Client: The target is YhbY, a bacterial RNA-binding protein, with this sequence: MKLSSKQRKYLETLAHDLEPMVRIGKGGVTPTLIQSVIDNLKAQELVKVKILDNASVEKEDVADVLVEHADCTLVRIIGRVLILFRPKDEEKKRRIVLPADHEAD

The starting design is a helical minibinder of 73 residues: SPPERAAAIVREFVRRAQQVPESEILELLEGSALFELHAAYRAAERAGSDLLSDEDREIVERMLRRARDPLHQ

Co-folded model of the target and the binder:
């Protein structure tokens, strides 16, 4: 899914007050952690994942793995926090309605 | 070099995958191994097409796809 600059900003604003629901520590990124991200995305559509200081993983690698294996979109990386988005498949069940796409950034 | 190390990691996963039955592939990807393979594969791809053979890419893509299927049940 491609997001415009306006849509990314909107999602960042919604994410501002969210708590990180998934934390990556010394265990790194495992199938169990990826499943936790999937479960949270299915429930909330918009999720923060925090890479703890003791994790020895690169945030860009984490983003690539989660985008592919949790089937989601990276909204932004802020410090050590990844903001991930996955709308529900059924449009009527979606909690988040993205603003209209336009060319202004 | 980081890209050559990444390709070496991928080739080792491919070698191990070719020595086990299809039913054991997910055991190779337990713990951090899935992440390690995925990160190494993308790093090797970014560096250029000559670091991995077409056969290696095909096997890795199948491994990664197989690991994805249980996560989306």
């Amino acid at each position: 899914m491609k997001l415009s600059s306006k849509q990314r900003k909107y999602l960042e604003t919604l994410a501002h007050d969210l708590e990180p629901m998934v934390r990556i520590g010394k265990g790194g990124v495992t199938p169990t952690l990826i499943q936790s991200v999937i479960d949270n995305l299915k429930a909330q559509e918009l999720v923060k994942v925090k890479i703890l200081d003791n994790a020895s993983v690169e945030k860009e690698d984490v983003a690539d793995v989660l985008v592919e294996h949790a089937d989601c979109t990276l909204v932004r990386i802020i410090g050590r926090v990844l903001i991930l988005f996955r709308p529900k498949d059924e449009e009527k069940k979606r909690r988040i309605v993205l603003p209209a796409d336009h060319e202004a950034d | 070099s980081p890209p050559e190390r990444a390709a070496a990691i991928v080739r080792e996963f491919v070698r191990r995958a070719q020595q086990v039955p299809e039913s054991e592939i997910l055991e190779l990807l337990e713990g951090s191994a899935l992440f390690e393979l995925h990160a190494a594969y993308r790093a090797a791809e970014r560096a250029g097409s000559d670091l991995l053979s077409d056969e290696d890419r095909e096997i890795v893509e199948r491994m990664l796809r197989r690991a994805r299927d249980p996560l989306h049940q």

Where does it sit?

Consultant: On a mostly helical surface. The binder's third helix covers the target's hydrophobic V29, V57, V62 and V65, beside the acidic D61, D64 and E68. Its fourth helix lies against the target's I34, Q35, I38 and H69. All structures here, and every gain, loss or tie, are computed rather than measured.

Client: What does the first step, H72N in the binder's fourth helix, do?

Consultant: Predicted affinity rises, and this becomes the current lead. The histidine rests against the target's I38, A70 and D71 and hydrogen-bonds to the backbone of H69. Asparagine gives up that packing but keeps the backbone bond and adds a hydrogen bond to target R86. Binder R68 also settles against target E68 and H69. The compact amide, both a donor and an acceptor, seems to suit this polar spot.

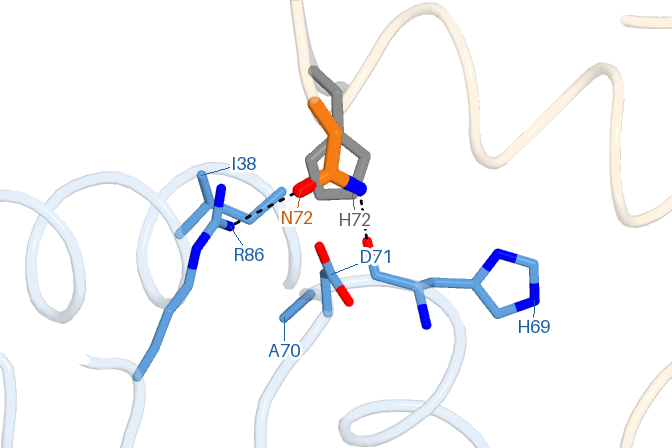
H72N near target I38, H69, A70, D71 and R86, with the old side chain gray, the new one orange and target residues blue. In every panel, a dashed line is a polar contact in that particular model; a bond that most other predictions lack is treated as absent in the text.

Client: And S32Q, in the third helix?

Consultant: It is inferior by the score, so serine stays. Serine only grazes target V29 and T30, whereas the longer glutamine reaches G27 and G28. Meanwhile, binder H38 loses its hydrogen bond to target H69, and binder R46 its salt bridge to target D64. The added reach may come at the cost of fit farther along the helix.

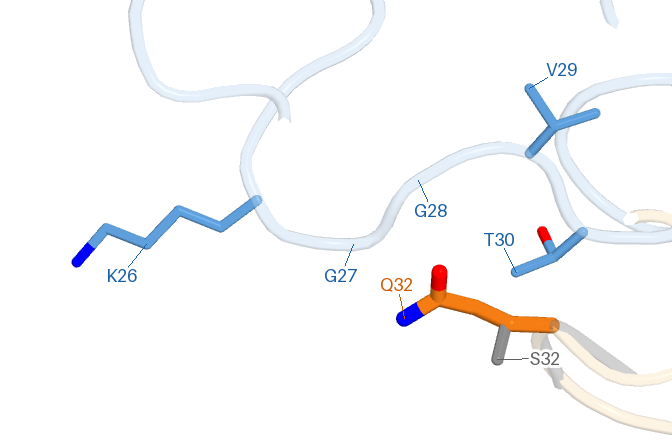
S32Q beside the target stretch from K26 to T30.

Client: What about G31Y, in the loop just before that helix?

Consultant: Predicted affinity falls sharply, and glycine is retained. It sits at the fringe of target V29, T30 and P31. With tyrosine, the binder cannot be placed reliably, so there are no new contacts to interpret. The ring may lack room, or the loop may need a backbone shape that glycine adopts more easily.

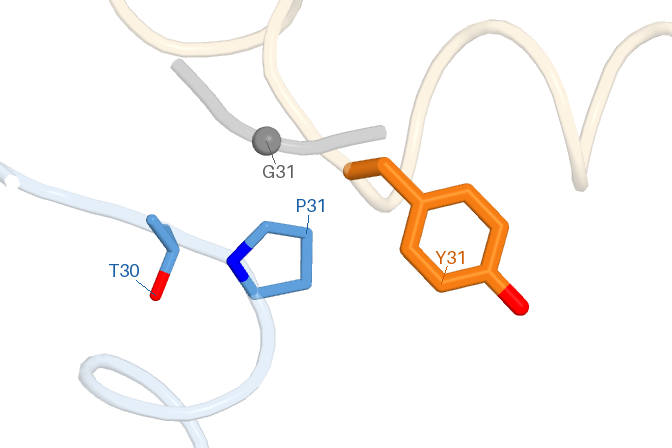
G31Y laid onto the earlier design's pose, with target T30 and P31.

Client: How does A39K, in the third helix, compare?

Consultant: It is computed to be favorable and joins H72N in the current lead. Both alanine and lysine lie against target D61, and the salt bridge from binder R46 to target D64 disappears. A long, positive side chain plausibly complements this acidic patch, although lysine forms no salt bridge at this stage.

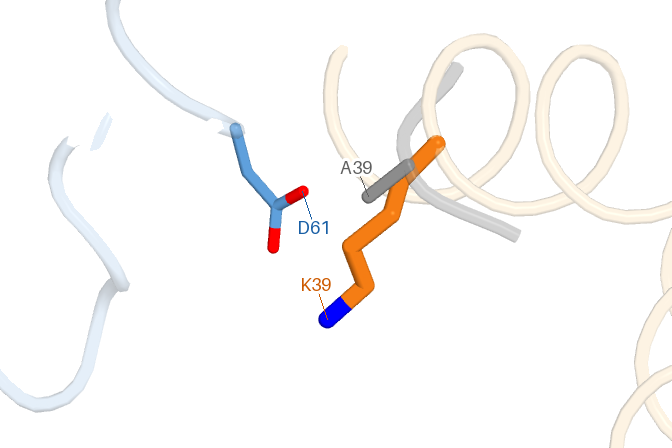
A39K next to target D61.

Client: Next is R66A, in the fourth helix.

Consultant: This replacement is expected to enhance affinity and is carried forward. Neither residue has a lasting contact with the target. Binder H38 gains packing against target D64, but the contacts do not explain how removing the arginine helps.

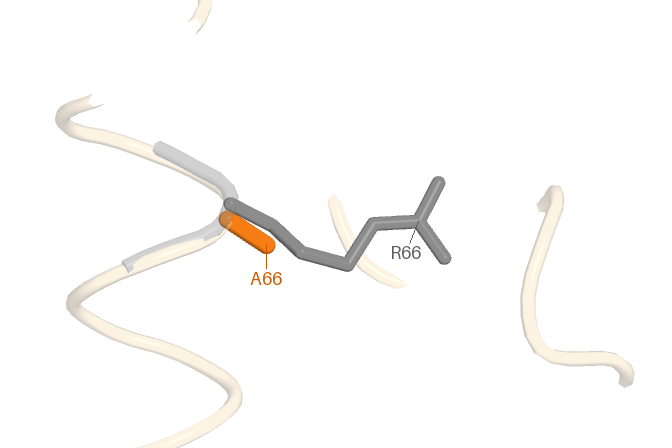
R66A on the binder, with no target residue close enough to draw.

Client: What happens with L34F, in the third helix?

Consultant: It is far inferior by the score, and leucine remains. Leucine contacts target H69, and phenylalanine extends to P31 and I34 as well. The fourth helix's contacts change too. Binder L71 loses target I34 and Q35, while binder R68 trades its packing against E68 for contact with I34 and a hydrogen bond to the H69 backbone. The bigger ring probably crowds its neighbors, so touching more of the target need not mean fitting it better.

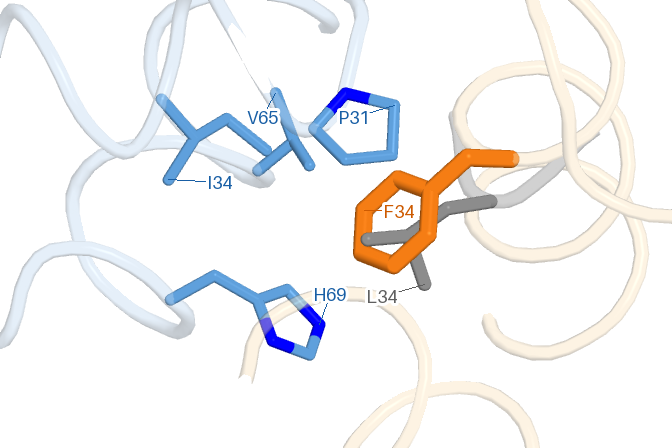
L34F among target P31, I34, V65 and H69.

Client: And L71H, near the end of the fourth helix?

Consultant: That is expected to reduce affinity greatly, so it is dropped. Leucine nestles against target I34 and Q35, while histidine finds no stable partner. The binder's adjacent N72 also loses its hydrogen bonds to the target's H69 backbone and R86. A more polar ring apparently cannot supply the packing that holds this end of the helix down.

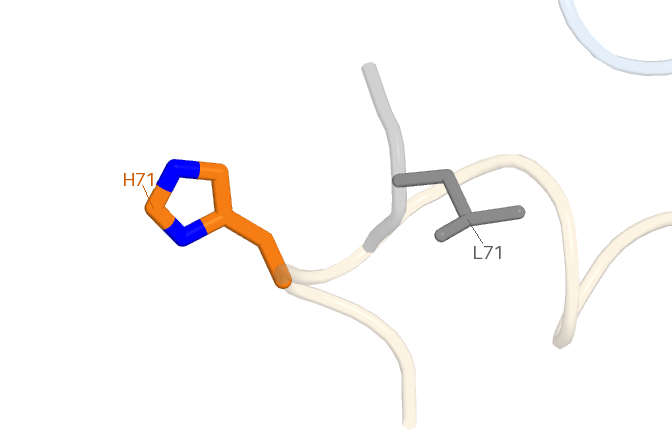
L71H with the old binder laid onto the new pose and no target residue near enough to show.

Client: What about L71M at the same position?

Consultant: Predicted affinity is essentially unchanged, and the current lead keeps leucine. Methionine preserves the contact with target I34 and exchanges Q35 for I38. A flexible hydrophobic chain of similar size seems able to do the same job.

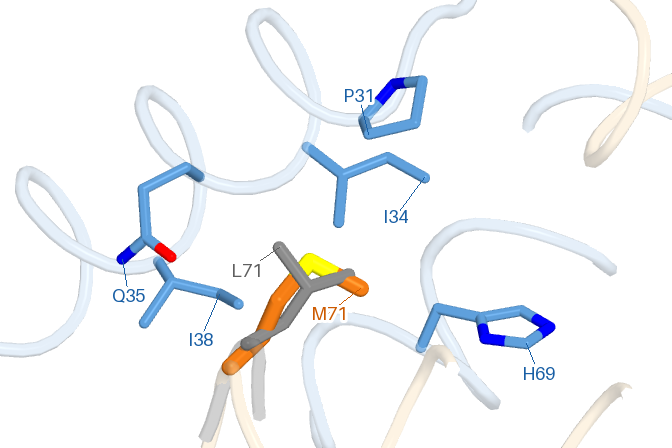
L71M with target P31, I34, Q35, I38 and H69.

Client: Back in the third helix, how does F35H fare?

Consultant: It is computed to be strongly unfavorable and is set aside. Phenylalanine sits among target V29, V57, V62 and V65 and also touches D61. The histidine variant has no dependable modelled position on the target. Although aromatic, histidine is smaller and more polar, probably a poor match for valine side chains that offer it no hydrogen bonds.

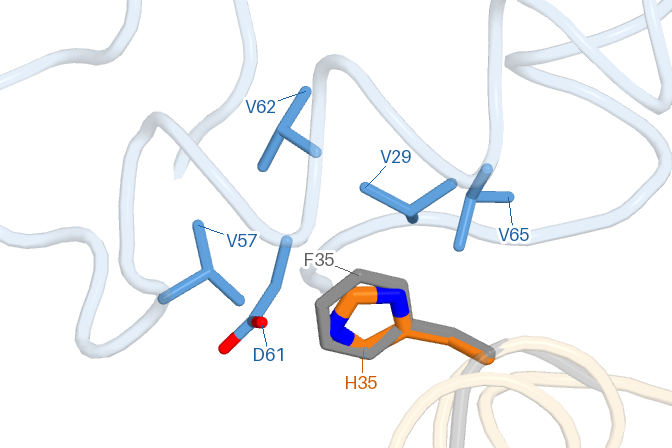
F35H laid onto the earlier design's pose, with target V29, V57, D61, V62 and V65.

Client: What does L71Y do in the fourth helix?

Consultant: Predicted affinity falls steeply, leaving the current lead as it is. Tyrosine meets target I38 but gives up leucine's contacts with I34 and Q35. Methionine, which is tolerated, also reaches I38 yet holds on to I34. Together with the histidine result, this suggests that the position needs an aliphatic side chain against target I34.

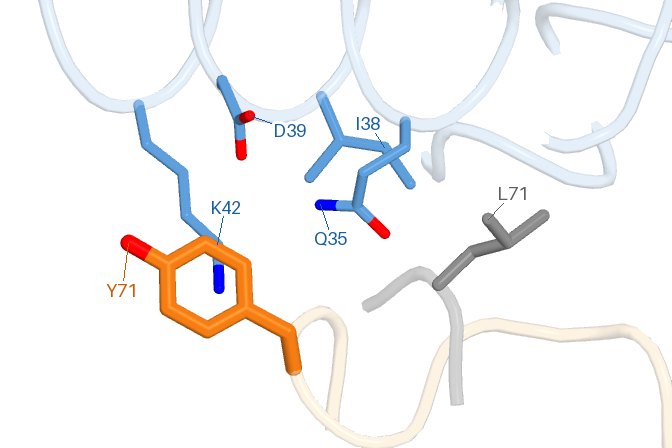
L71Y with the old binder laid onto the new pose, alongside target Q35, I38, D39 and K42.

Client: And F35L, in the third helix?

Consultant: By the score it is greatly inferior, so phenylalanine stays. As with histidine, no trustworthy arrangement of the complex emerges. Leucine is hydrophobic, so that property alone appears insufficient. The target's valine cluster probably needs the broad, flat, nonpolar surface of the phenyl ring.

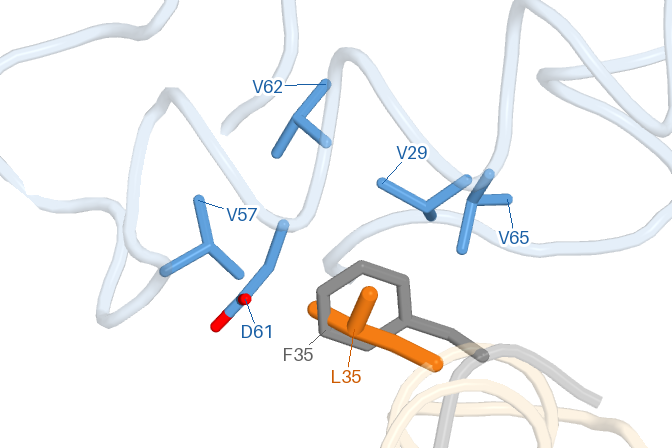
F35L with target V29, V57, D61, V62 and V65.

Client: Farther along that helix, what about R46L?

Consultant: It is computed to be unfavorable and is not adopted. In the current lead, arginine only brushes target D64, and leucine makes no persistent contact. So faint a contact explains little, though a positive charge near the acidic patch may help even without a salt bridge.

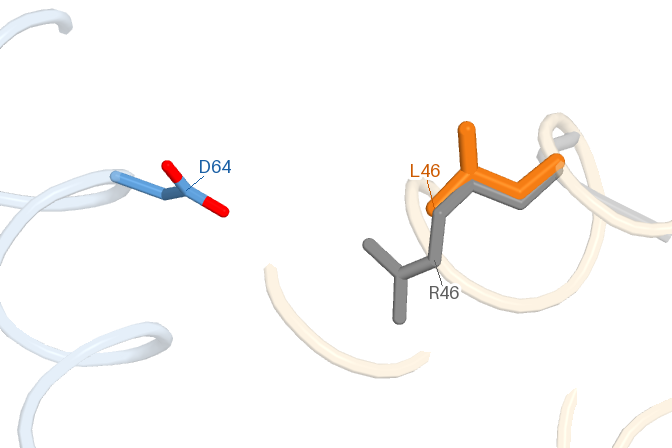
R46L near target D64.

Client: How does L34V, also in the third helix, turn out?

Consultant: It is expected to reduce affinity by a wide margin, and leucine is kept. Valine touches target P31 instead of H69. Binder H38 gains packing against H69 and binder K39 a salt bridge to target D61, but these evidently do not compensate. Valine is shorter and branches close to the backbone, which suits helices less well. Since phenylalanine also fares badly, leucine's particular size and shape seem to matter.

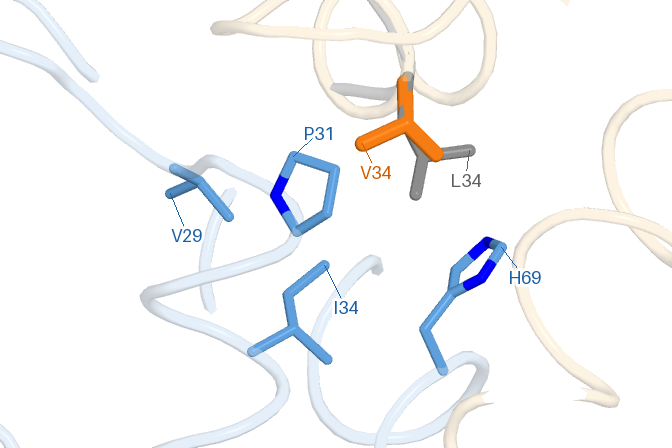
L34V with target V29, P31, I34 and H69.

Client: What comes of P70H, in the fourth helix?

Consultant: The variant is superior by the score and becomes the current lead. Neither proline nor histidine steadily engages the target. Next door, however, binder L71 trades target Q35 for P31, and binder K39 forms a salt bridge with target D61. Proline restricts the backbone and lacks the amide hydrogen used in helical bonding, so replacing it may let the helix end sit more comfortably.

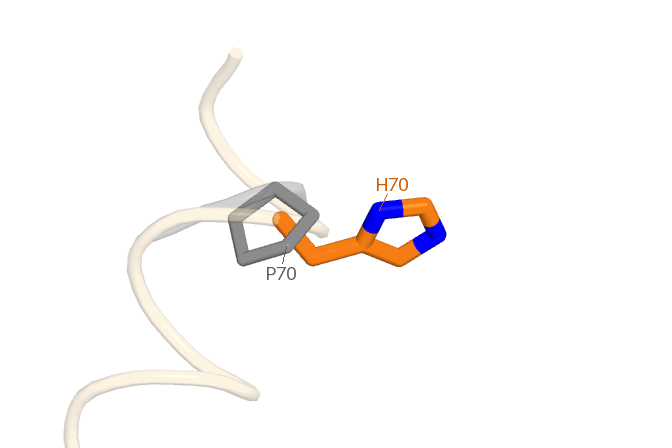
P70H on the binder, with no target residue within drawing range.

Client: What does S32Q do in the third helix of this version?

Consultant: It is computed to be about neutral, so serine remains. In place of serine's glancing contact with target V29 and T30, glutamine hydrogen-bonds to the backbone of G27, while binder K39 loses its salt bridge to target D61. The two effects may cancel. The same replacement is unfavorable in the earlier design, so its effect appears to depend on the surrounding sequence.

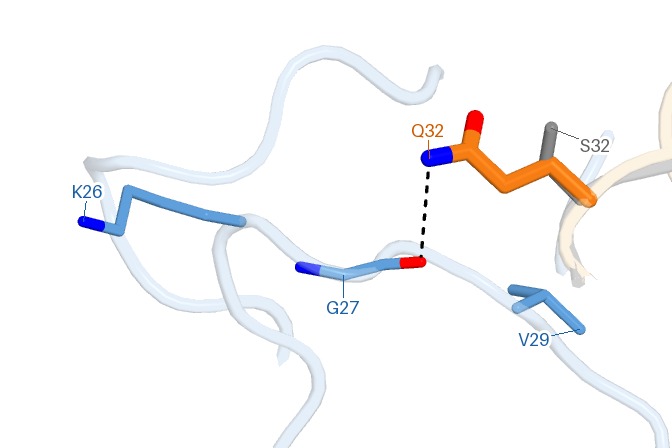
S32Q with target K26, G27 and V29.

Client: And R68I, in the fourth helix?

Consultant: Predicted affinity falls, and arginine is retained. Both side chains lie against target E68 and H69, but isoleucine cannot reproduce the salt bridge to E68. The bridge from binder K39 to target D61 goes as well. With the packing partners preserved, lost charge pairing is the likely cost.

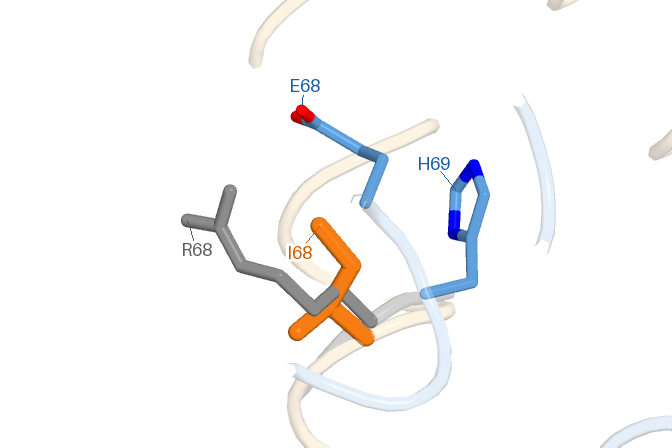
R68I beside target E68 and H69.

Client: Which design comes out best overall?

Consultant: H72N/A39K/R66A/P70H, which is far superior to the start by the score and has a confidently predicted interface. Its sequence is: SPPERAAAIVREFVRRAQQVPESEILELLEGSALFELHKAYRAAERAGSDLLSDEDREIVERMLRAARDHLNQ

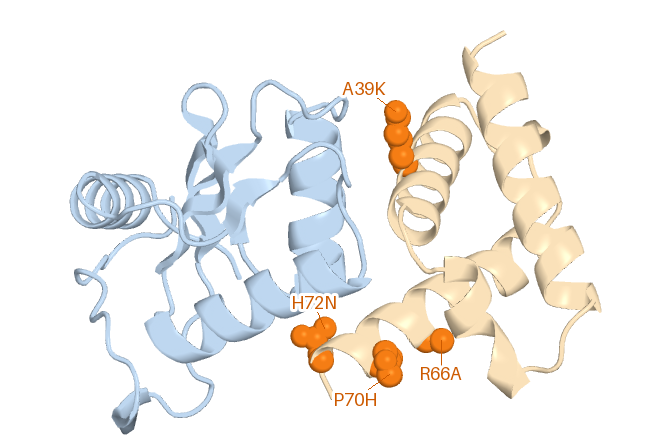
The whole final complex, with the target pale blue, the binder pale orange and the side chains of H72N/A39K/R66A/P70H as orange spheres.

Client: So what does this target want from a binder?

Consultant: The predictions favor closely fitted hydrophobic side chains: phenylalanine at binder position 35 in the target's valine cluster, leucine at 34 against target H69, and leucine or methionine at 71 against target I34. Binder L64 and H38 also meet target H69, through packing and a hydrogen bond respectively, though neither is varied here.

Around that core, they favor positive charge facing the acidic patch, with binder K39 at target D61, R68 at target E68, and perhaps R46 near target D64. Asparagine at binder position 72 supplies hydrogen bonds to the target's H69 backbone and R86, while alanine at 66 and histidine at 70 seem to help indirectly.

In the binder, the predictions argue against tyrosine in place of G31, valine or phenylalanine at 34, smaller or more polar residues at 35, aromatic rings at 71, and hydrophobic replacements for the arginines at 46 and 68. Lengthening S32 to glutamine brings no predicted benefit.